Target, a stress-response A/B barrel domain-containing protein from Microbacterium: MVLFRVRDDVGAASIAAAVTTLHDLGRHVGVVSWAVERSLDERKGVIIAQDGTFADAEAFREWRSSDAHREAADQMARISDWWVADWEQPAT

Starting minibinder, 71 residues: SSSSKLTRRYRLAAGRSREDKNGNFVKEEVEIDLTRDKDGNIVSYEYRGFEDNPEEARKMAREMMEIFFGQ

Modelled complex:
Amino acid sequence: MVLFRVRDDVGAASIAAAVTTLHDLGRHVGVVSWAVERSLDERKGVIIAQDGTFADAEAFREWRSSDAHREAADQMARISDWWVADWEQPAT
Amino acid sequence: SSSSKLTRRYRLAAGRSREDKNGNFVKEEVEIDLTRDKDGNIVSYEYRGFEDNPEEARKMAREMMEIFFGQ
Repeated sequence: MVLFRVRDDVGAASIAAAVTTLHDLGRHVGVVSWAVERSLDERKGVIIAQDGTFADAEAFREWRSSDAHREAADQMARISDWWVADWEQPAT
Repeated sequence: SSSSKLTRRYRLAAGRSREDKNGNFVKEEVEIDLTRDKDGNIVSYEYRGFEDNPEEARKMAREMMEIFFGQ
């Protein structure tokens, strides 16, 4: 899970492009669920929440090492600060 | 052994970008790998920060821990 706080000088077109990039990043074969949402609370600025679930640790590693991930991460780093919280899910 | 199987592993990170004194874009990130037991105790902890400004890296890591674990 990632929270991106978009910097105040970033325009709406760049924010929309970022949301599109993050949505597209969820099309990886090992993704089980994927959400990209703007926070309703904007007292700290525009916040984009991205949350994904992967079939297993290998699917996560393949996703995280992909070119698409690297490009998306570089795009987001240019426009935001971010916080990541990843954890292992219990077996079902 | 069943107590050790009740642990949960986390990877936490906090990142930002800045311009250096020369106008170059620099990404700065701190990471914490940790494991918590069923009672919420931290049973393992590994920190990685950015080398150029270790005091700022520690400050970001402390703020991240407050956000995620309420200290």

The site centered on a target strand running from D81 to E88, with the helical residue A77 near one end and the loop residues Q89 and P90 at the other. The binder's first strand paired with it through backbone hydrogen bonds, while its second strand and second helix added side-chain contacts.

All structures and changes in binding described here were computed, not measured. Each mutant was compared with the template, meaning the best design up to that point.

## Mutant 1: Y10E

Judged against the template, Y10E conferred essentially no change in predicted binding. The first-strand tyrosine had rested against the target's W87, whereas glutamate only grazed D86 and W87. That aromatic contact seemed dispensable, but with nothing gained, Y10 stayed.

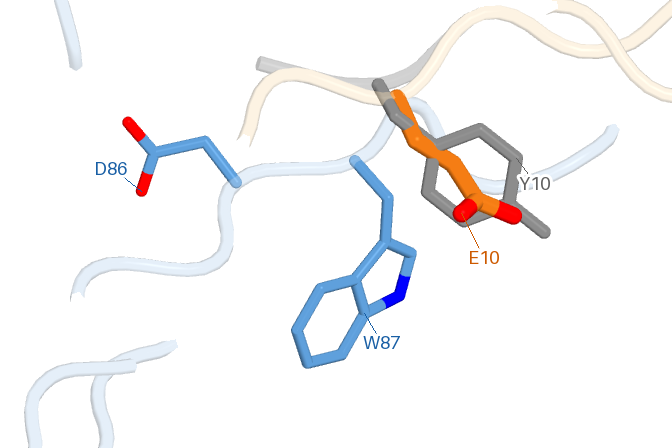
Y10E beside the target's D86 and W87, with the old side chain gray, the new one orange and target residues blue. Only one of the repeated predictions is pictured each time, with dashes for its possible hydrogen bonds; a bond that most other predictions lack is treated as absent in the text.

## Mutant 2: A13G

Once A13G was made, the modelled interaction was largely preserved. Glycine lost alanine's packing against the target's V84 but kept the backbone hydrogen bond to it, suggesting that the strand pairing mattered more than the methyl group. The template was unchanged.

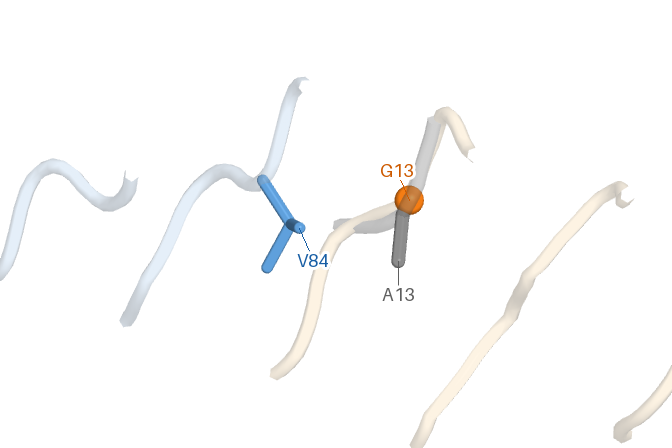
A13G next to the target's V84.

## Mutant 3: G15Y

With G15Y, predicted affinity fell sharply. Glycine had made a backbone hydrogen bond to the target's W82, and the mutant could not be placed reliably on the target. A bulky ring may have crowded the paired strands, and G15 was kept.

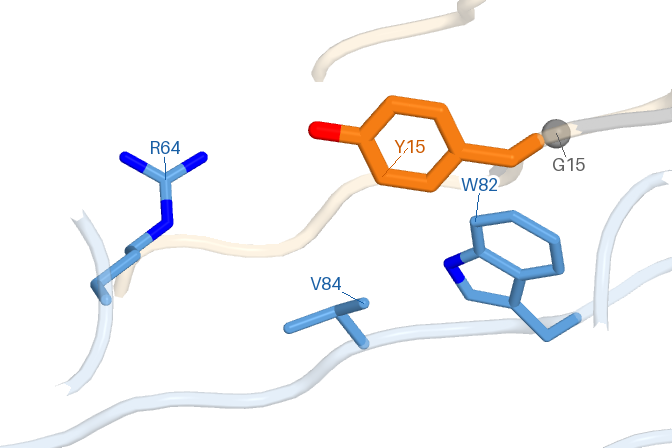
G15Y with the target's R64, W82 and V84.

## Mutant 4: E28L

Edited by E28L, the binder was predicted to bind less strongly. This second-strand glutamate had only brushed the target's W82, and the mutant gave no trustworthy arrangement of the complex. So marginal a contact did not explain the loss. The replacement was dropped.

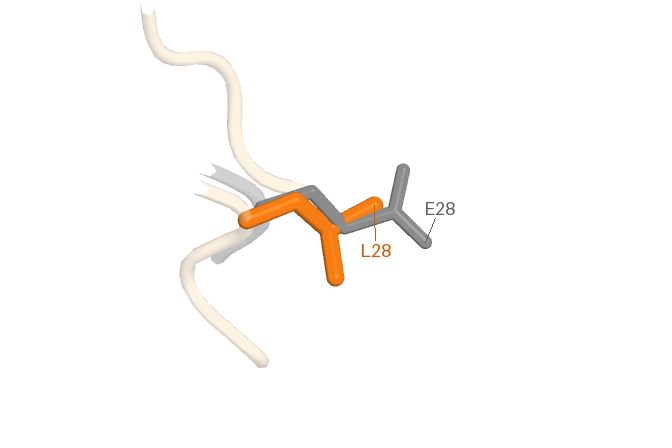
E28L, with no target residue near enough to draw.

## Mutant 5: M64I

Given M64I, the model expected greatly improved binding. Neither residue at this position in the binder's second helix touched the target consistently. Elsewhere, binder E63 gained a hydrogen bond to the target's W83, and binder R11 no longer sat close to the like-charged target R64.

The effect was presumably indirect, with the stiffer, branched isoleucine perhaps changing how the helix settled within the binder. This mutant became the template.

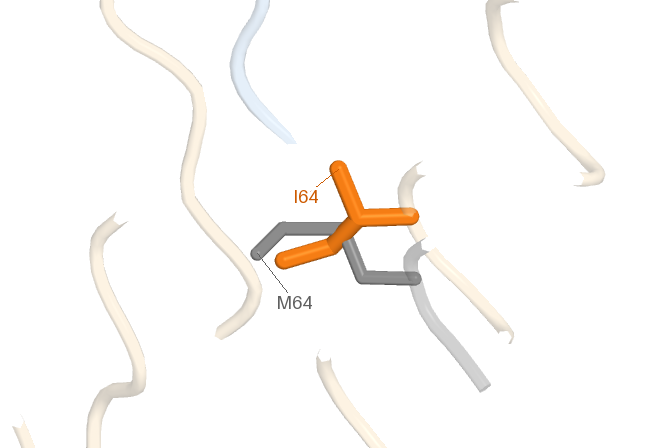
M64I, with no target residue close enough to show.

## Mutant 6: F68H

Against the new template, F68H conferred diminished predicted binding. From the second helix, phenylalanine had covered the target's M1, W83, V84 and A85, but histidine scarcely reached A85. Binder E63 and I67 also lost contacts with W83, and binder R11 again approached target R64. A smaller, polar ring probably suited this hydrophobic patch poorly, so F68 remained.

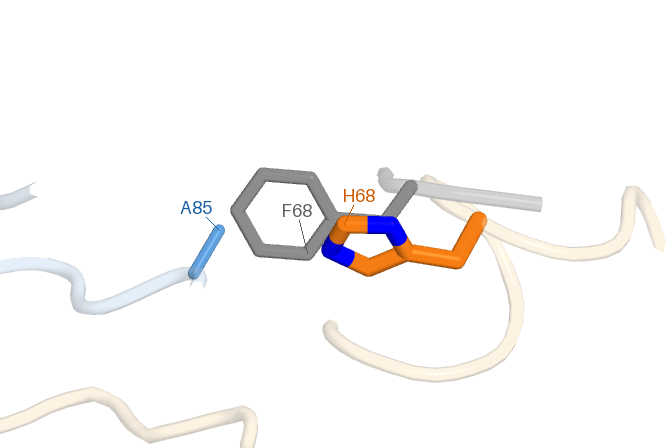
F68H near the target's A85, with the old binder superimposed on the new pose.

## Mutant 7: R8I

Once R8I was made, the computed interaction was strengthened. At this end of the first strand, arginine had lain against the target's W87 and hydrogen bonded to the backbone of E88. Isoleucine kept only the W87 contact. A compact hydrophobic residue that favors strands may have been worth more than the lost bond. R8I joined M64I in the template.

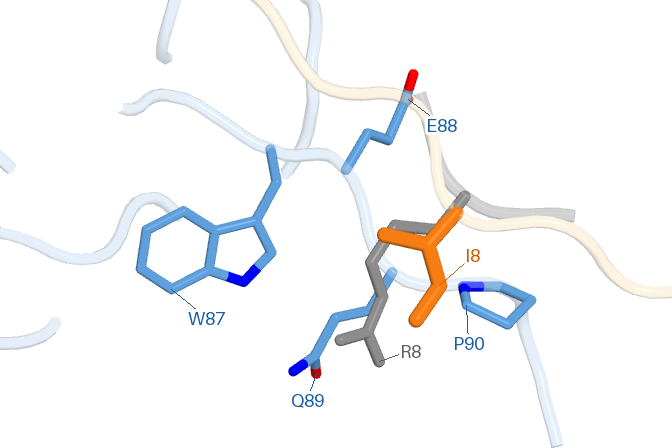
R8I alongside the target's W87, E88, Q89 and P90.

## Mutant 8: I67R

When the binder carried I67R, its predicted affinity fell. The helical isoleucine had packed against the target's W83, while arginine found no lasting partner. Binder E63 and F68 lost hold of W83 too, suggesting that the charged replacement disturbed a whole cluster around the tryptophan. I67 was retained.

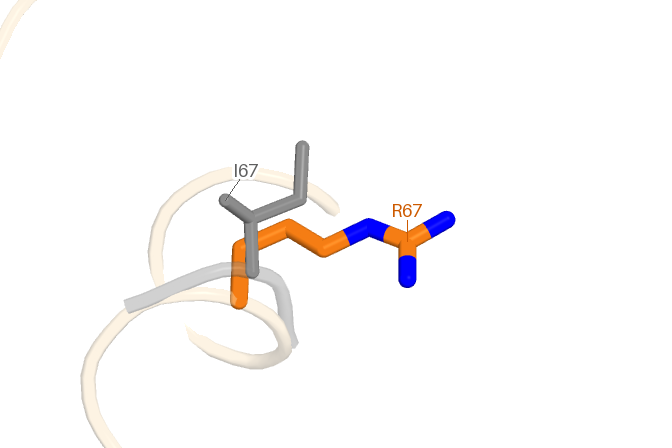
I67R, with the old binder superimposed on the new pose and no target residue in drawing range.

## Mutant 9: R9S

The R9S mutant was expected to bind less strongly. Serine preserved the backbone hydrogen bond to the target's E88, but binder I8 lost its contact with W87, and binder E63 lost its contacts with W83. A long, positive side chain may have helped steady the strand opposite the acidic E88. R9 stayed.

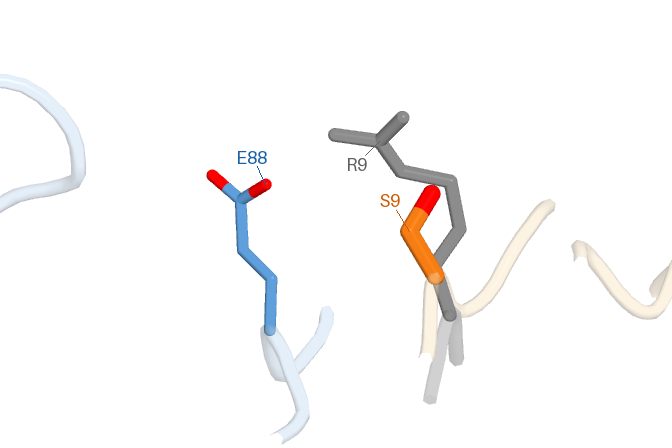
R9S opposite the target's E88.

## Mutant 10: K27H

Given K27H, the model expected diminished binding. From the second strand, lysine had formed a salt bridge with the target's D74 and leaned on A77 and W82. Histidine, shorter and mostly uncharged, kept only A77. The lost reach or charge apparently outweighed new contacts from binder I8 to Q89 and binder F68 to M1. K27 was kept.

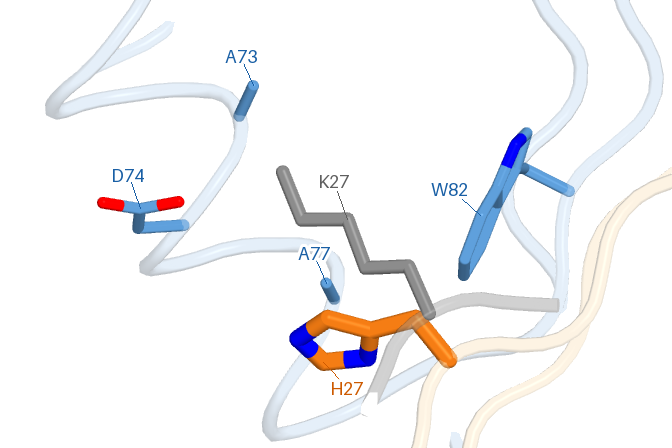
K27H with the target's A73, D74, A77 and W82.

## Mutant 11: E63D

Compared with the template, E63D reduced predicted binding. The helical glutamate had both packed against the target's W83 and hydrogen bonded to it, whereas aspartate hardly met it. With the charge unchanged, the shorter side chain was the likely cause. The template kept E63.

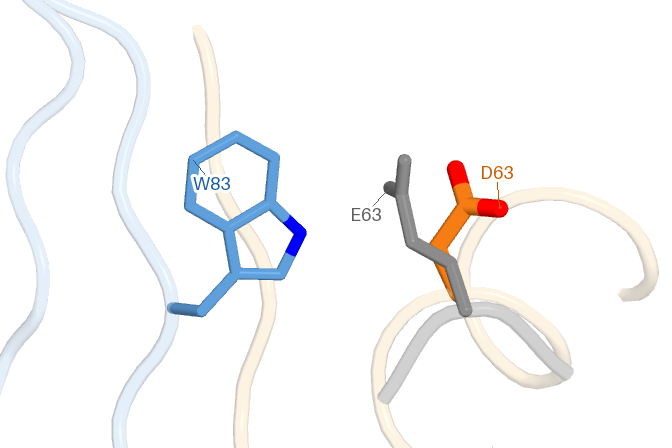
E63D beside the target's W83.

## Mutant 12: S17Y

With S17Y in place, the modelled interaction was strengthened. This first-strand serine had hydrogen bonded to the backbone of the target's A77, and tyrosine packed against that residue instead. Binder F25 lost contact with R78, while binder K27 lost its D74 salt bridge and A77 contact. Broader coverage of the target helix may have more than compensated. S17Y was carried forward with M64I and R8I.

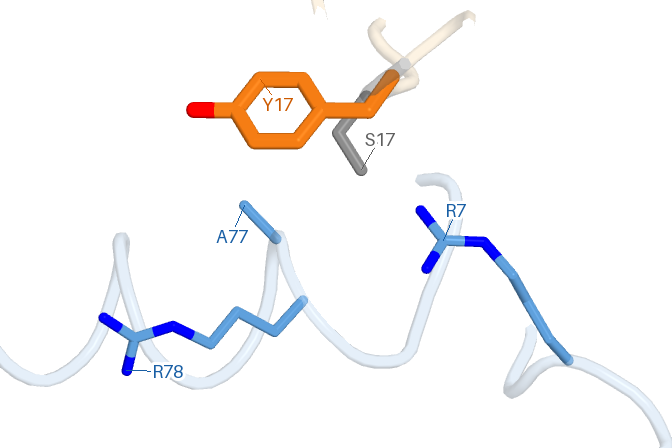
S17Y among the target's R7, A77 and R78.

## Mutant 13: L12I

With L12I, predicted affinity dropped steeply. Leucine had sat against the target's A85 in the middle of the paired strand, and the mutant yielded no dependable model of the complex. The two residues are isomers, which pointed to shape as the problem, since isoleucine branches closer to the backbone. L12 stayed.

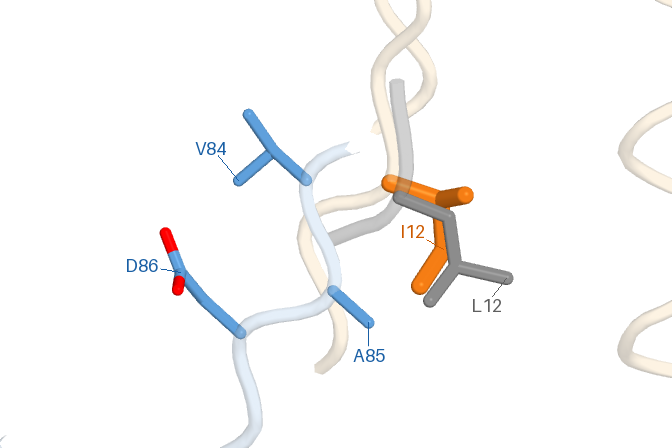
L12I facing the target's V84, A85 and D86.

## Mutant 14: L12Y

Edited by L12Y, the binder was predicted to bind far less strongly. Tyrosine still reached the target's A85, and binder R9 gained packing against E88, but binder I8 lost W87 and binder R11 moved near the like-charged target R64. Taken with L12I, this suggested a space closely fitted to leucine, which was again retained.

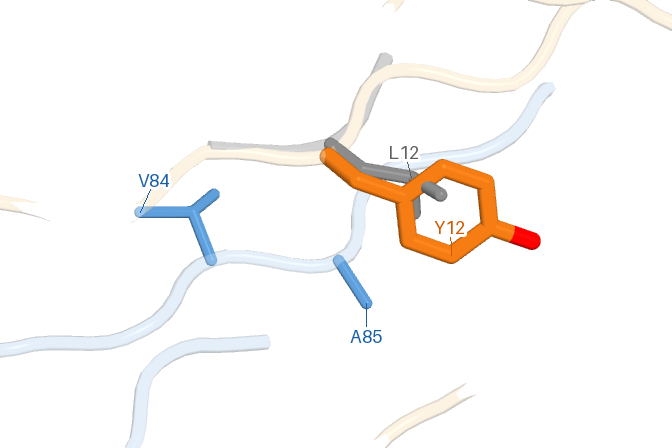
L12Y with the target's V84 and A85.

## Mutant 15: G15R

Given G15R, the model expected weaker binding. Arginine kept the backbone hydrogen bond to the target's W82 and added packing there, and binder Y17 gained a backbone hydrogen bond involving D81. However, binder A13 lost its packing on V84, and binder K27 lost W82. Flexible arginine may have fitted less awkwardly than tyrosine, but the position seemed short of room for either. G15 remained.

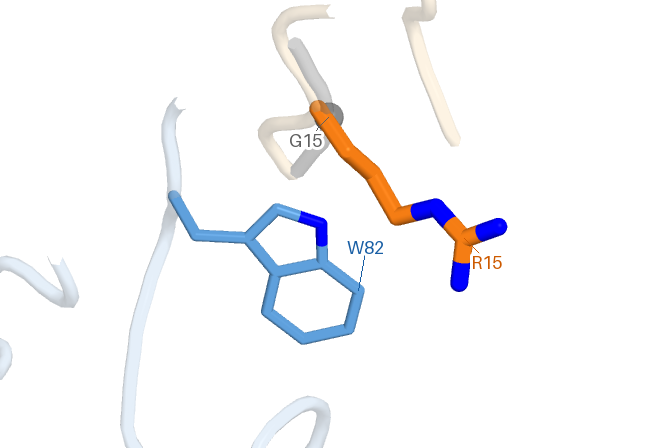
G15R against the target's W82.

## Mutant 16: Y17K

Judged against the template, Y17K conferred little change in predicted binding. Lysine lay against the target's A77 as tyrosine had, presumably using its hydrocarbon stem. Length therefore seemed more important here than an aromatic ring. Y17 stayed in the template.

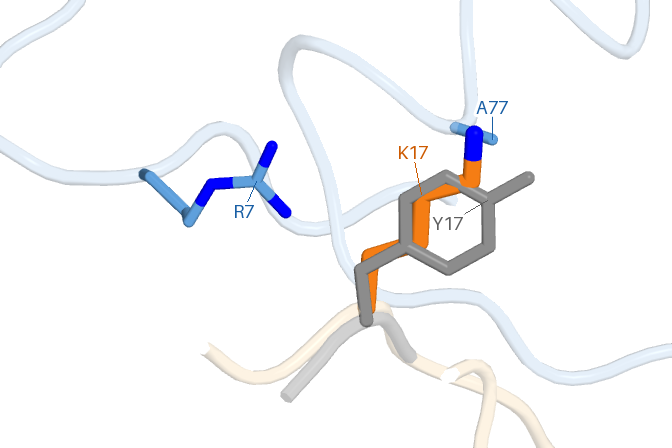
Y17K near the target's R7 and A77.

## Mutant 17: I8L

Once I8L was made, the computed interaction was severely undermined. Isoleucine had packed against the target's W87, whereas leucine contacted P90 instead. Hydrophobicity alone evidently did not suffice. Arginine and isoleucine had both reached W87, and isoleucine's early branch may have best held the strand in position. I8 was kept.

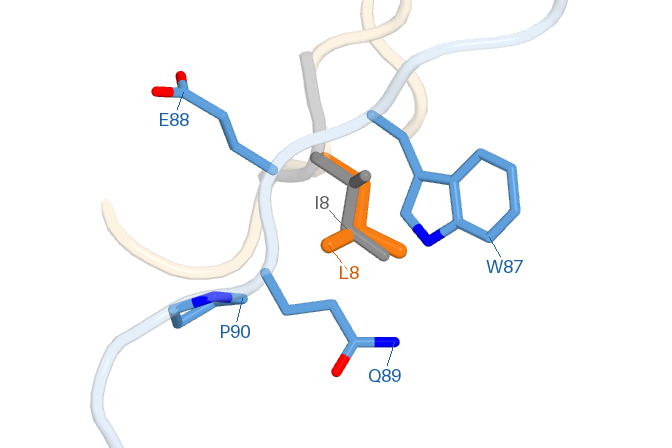
I8L with the target's W87, E88, Q89 and P90.

## What this target wants

The best design carried R8I+S17Y+M64I. It was predicted to bind far better than the starting binder, with a confidently modelled interface.

Final sequence: SSSSKLTIRYRLAAGRYREDKNGNFVKEEVEIDLTRDKDGNIVSYEYRGFEDNPEEARKMAREIMEIFFGQ

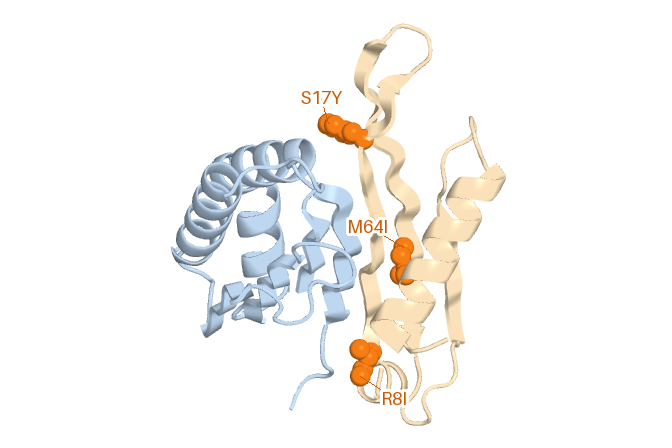
The final complex, with the target pale blue, the binder pale orange and side chains that differ from the start as orange spheres.

The predictions favored a binder built around strand pairing, with the backbones of binder residues 9, 11, 13 and 15 hydrogen bonded to the target's E88, D86, V84 and W82. Along that strand, they preferred isoleucine at 8 against W87, leucine at 12 against A85, glycine at 15, and a long side chain such as tyrosine or lysine at 17 over A77. Arginine suited position 9 and formed a salt bridge with E88 in the final model. Positions 10 and 13 each tolerated the one replacement tried.

Beyond the strand, the predictions favored hydrophobic binder residues I67 and F68 over the target's W83 patch, with isoleucine at 64 apparently helping indirectly. They also preferred lysine at 27, which ended up against W82, and glutamate at 28 and 63, although neither glutamate held a steady target contact in the final model.

The replacements to avoid, by these predictions, were bulky residues at 15, a large ring at 12, polar or charged residues at 67 and 68, and shorter side chains at 9, 27 and 63. Even exchanging leucine and isoleucine at 8 or 12 was predicted to be very costly, so matching the side chain's shape appeared as important as matching its chemistry.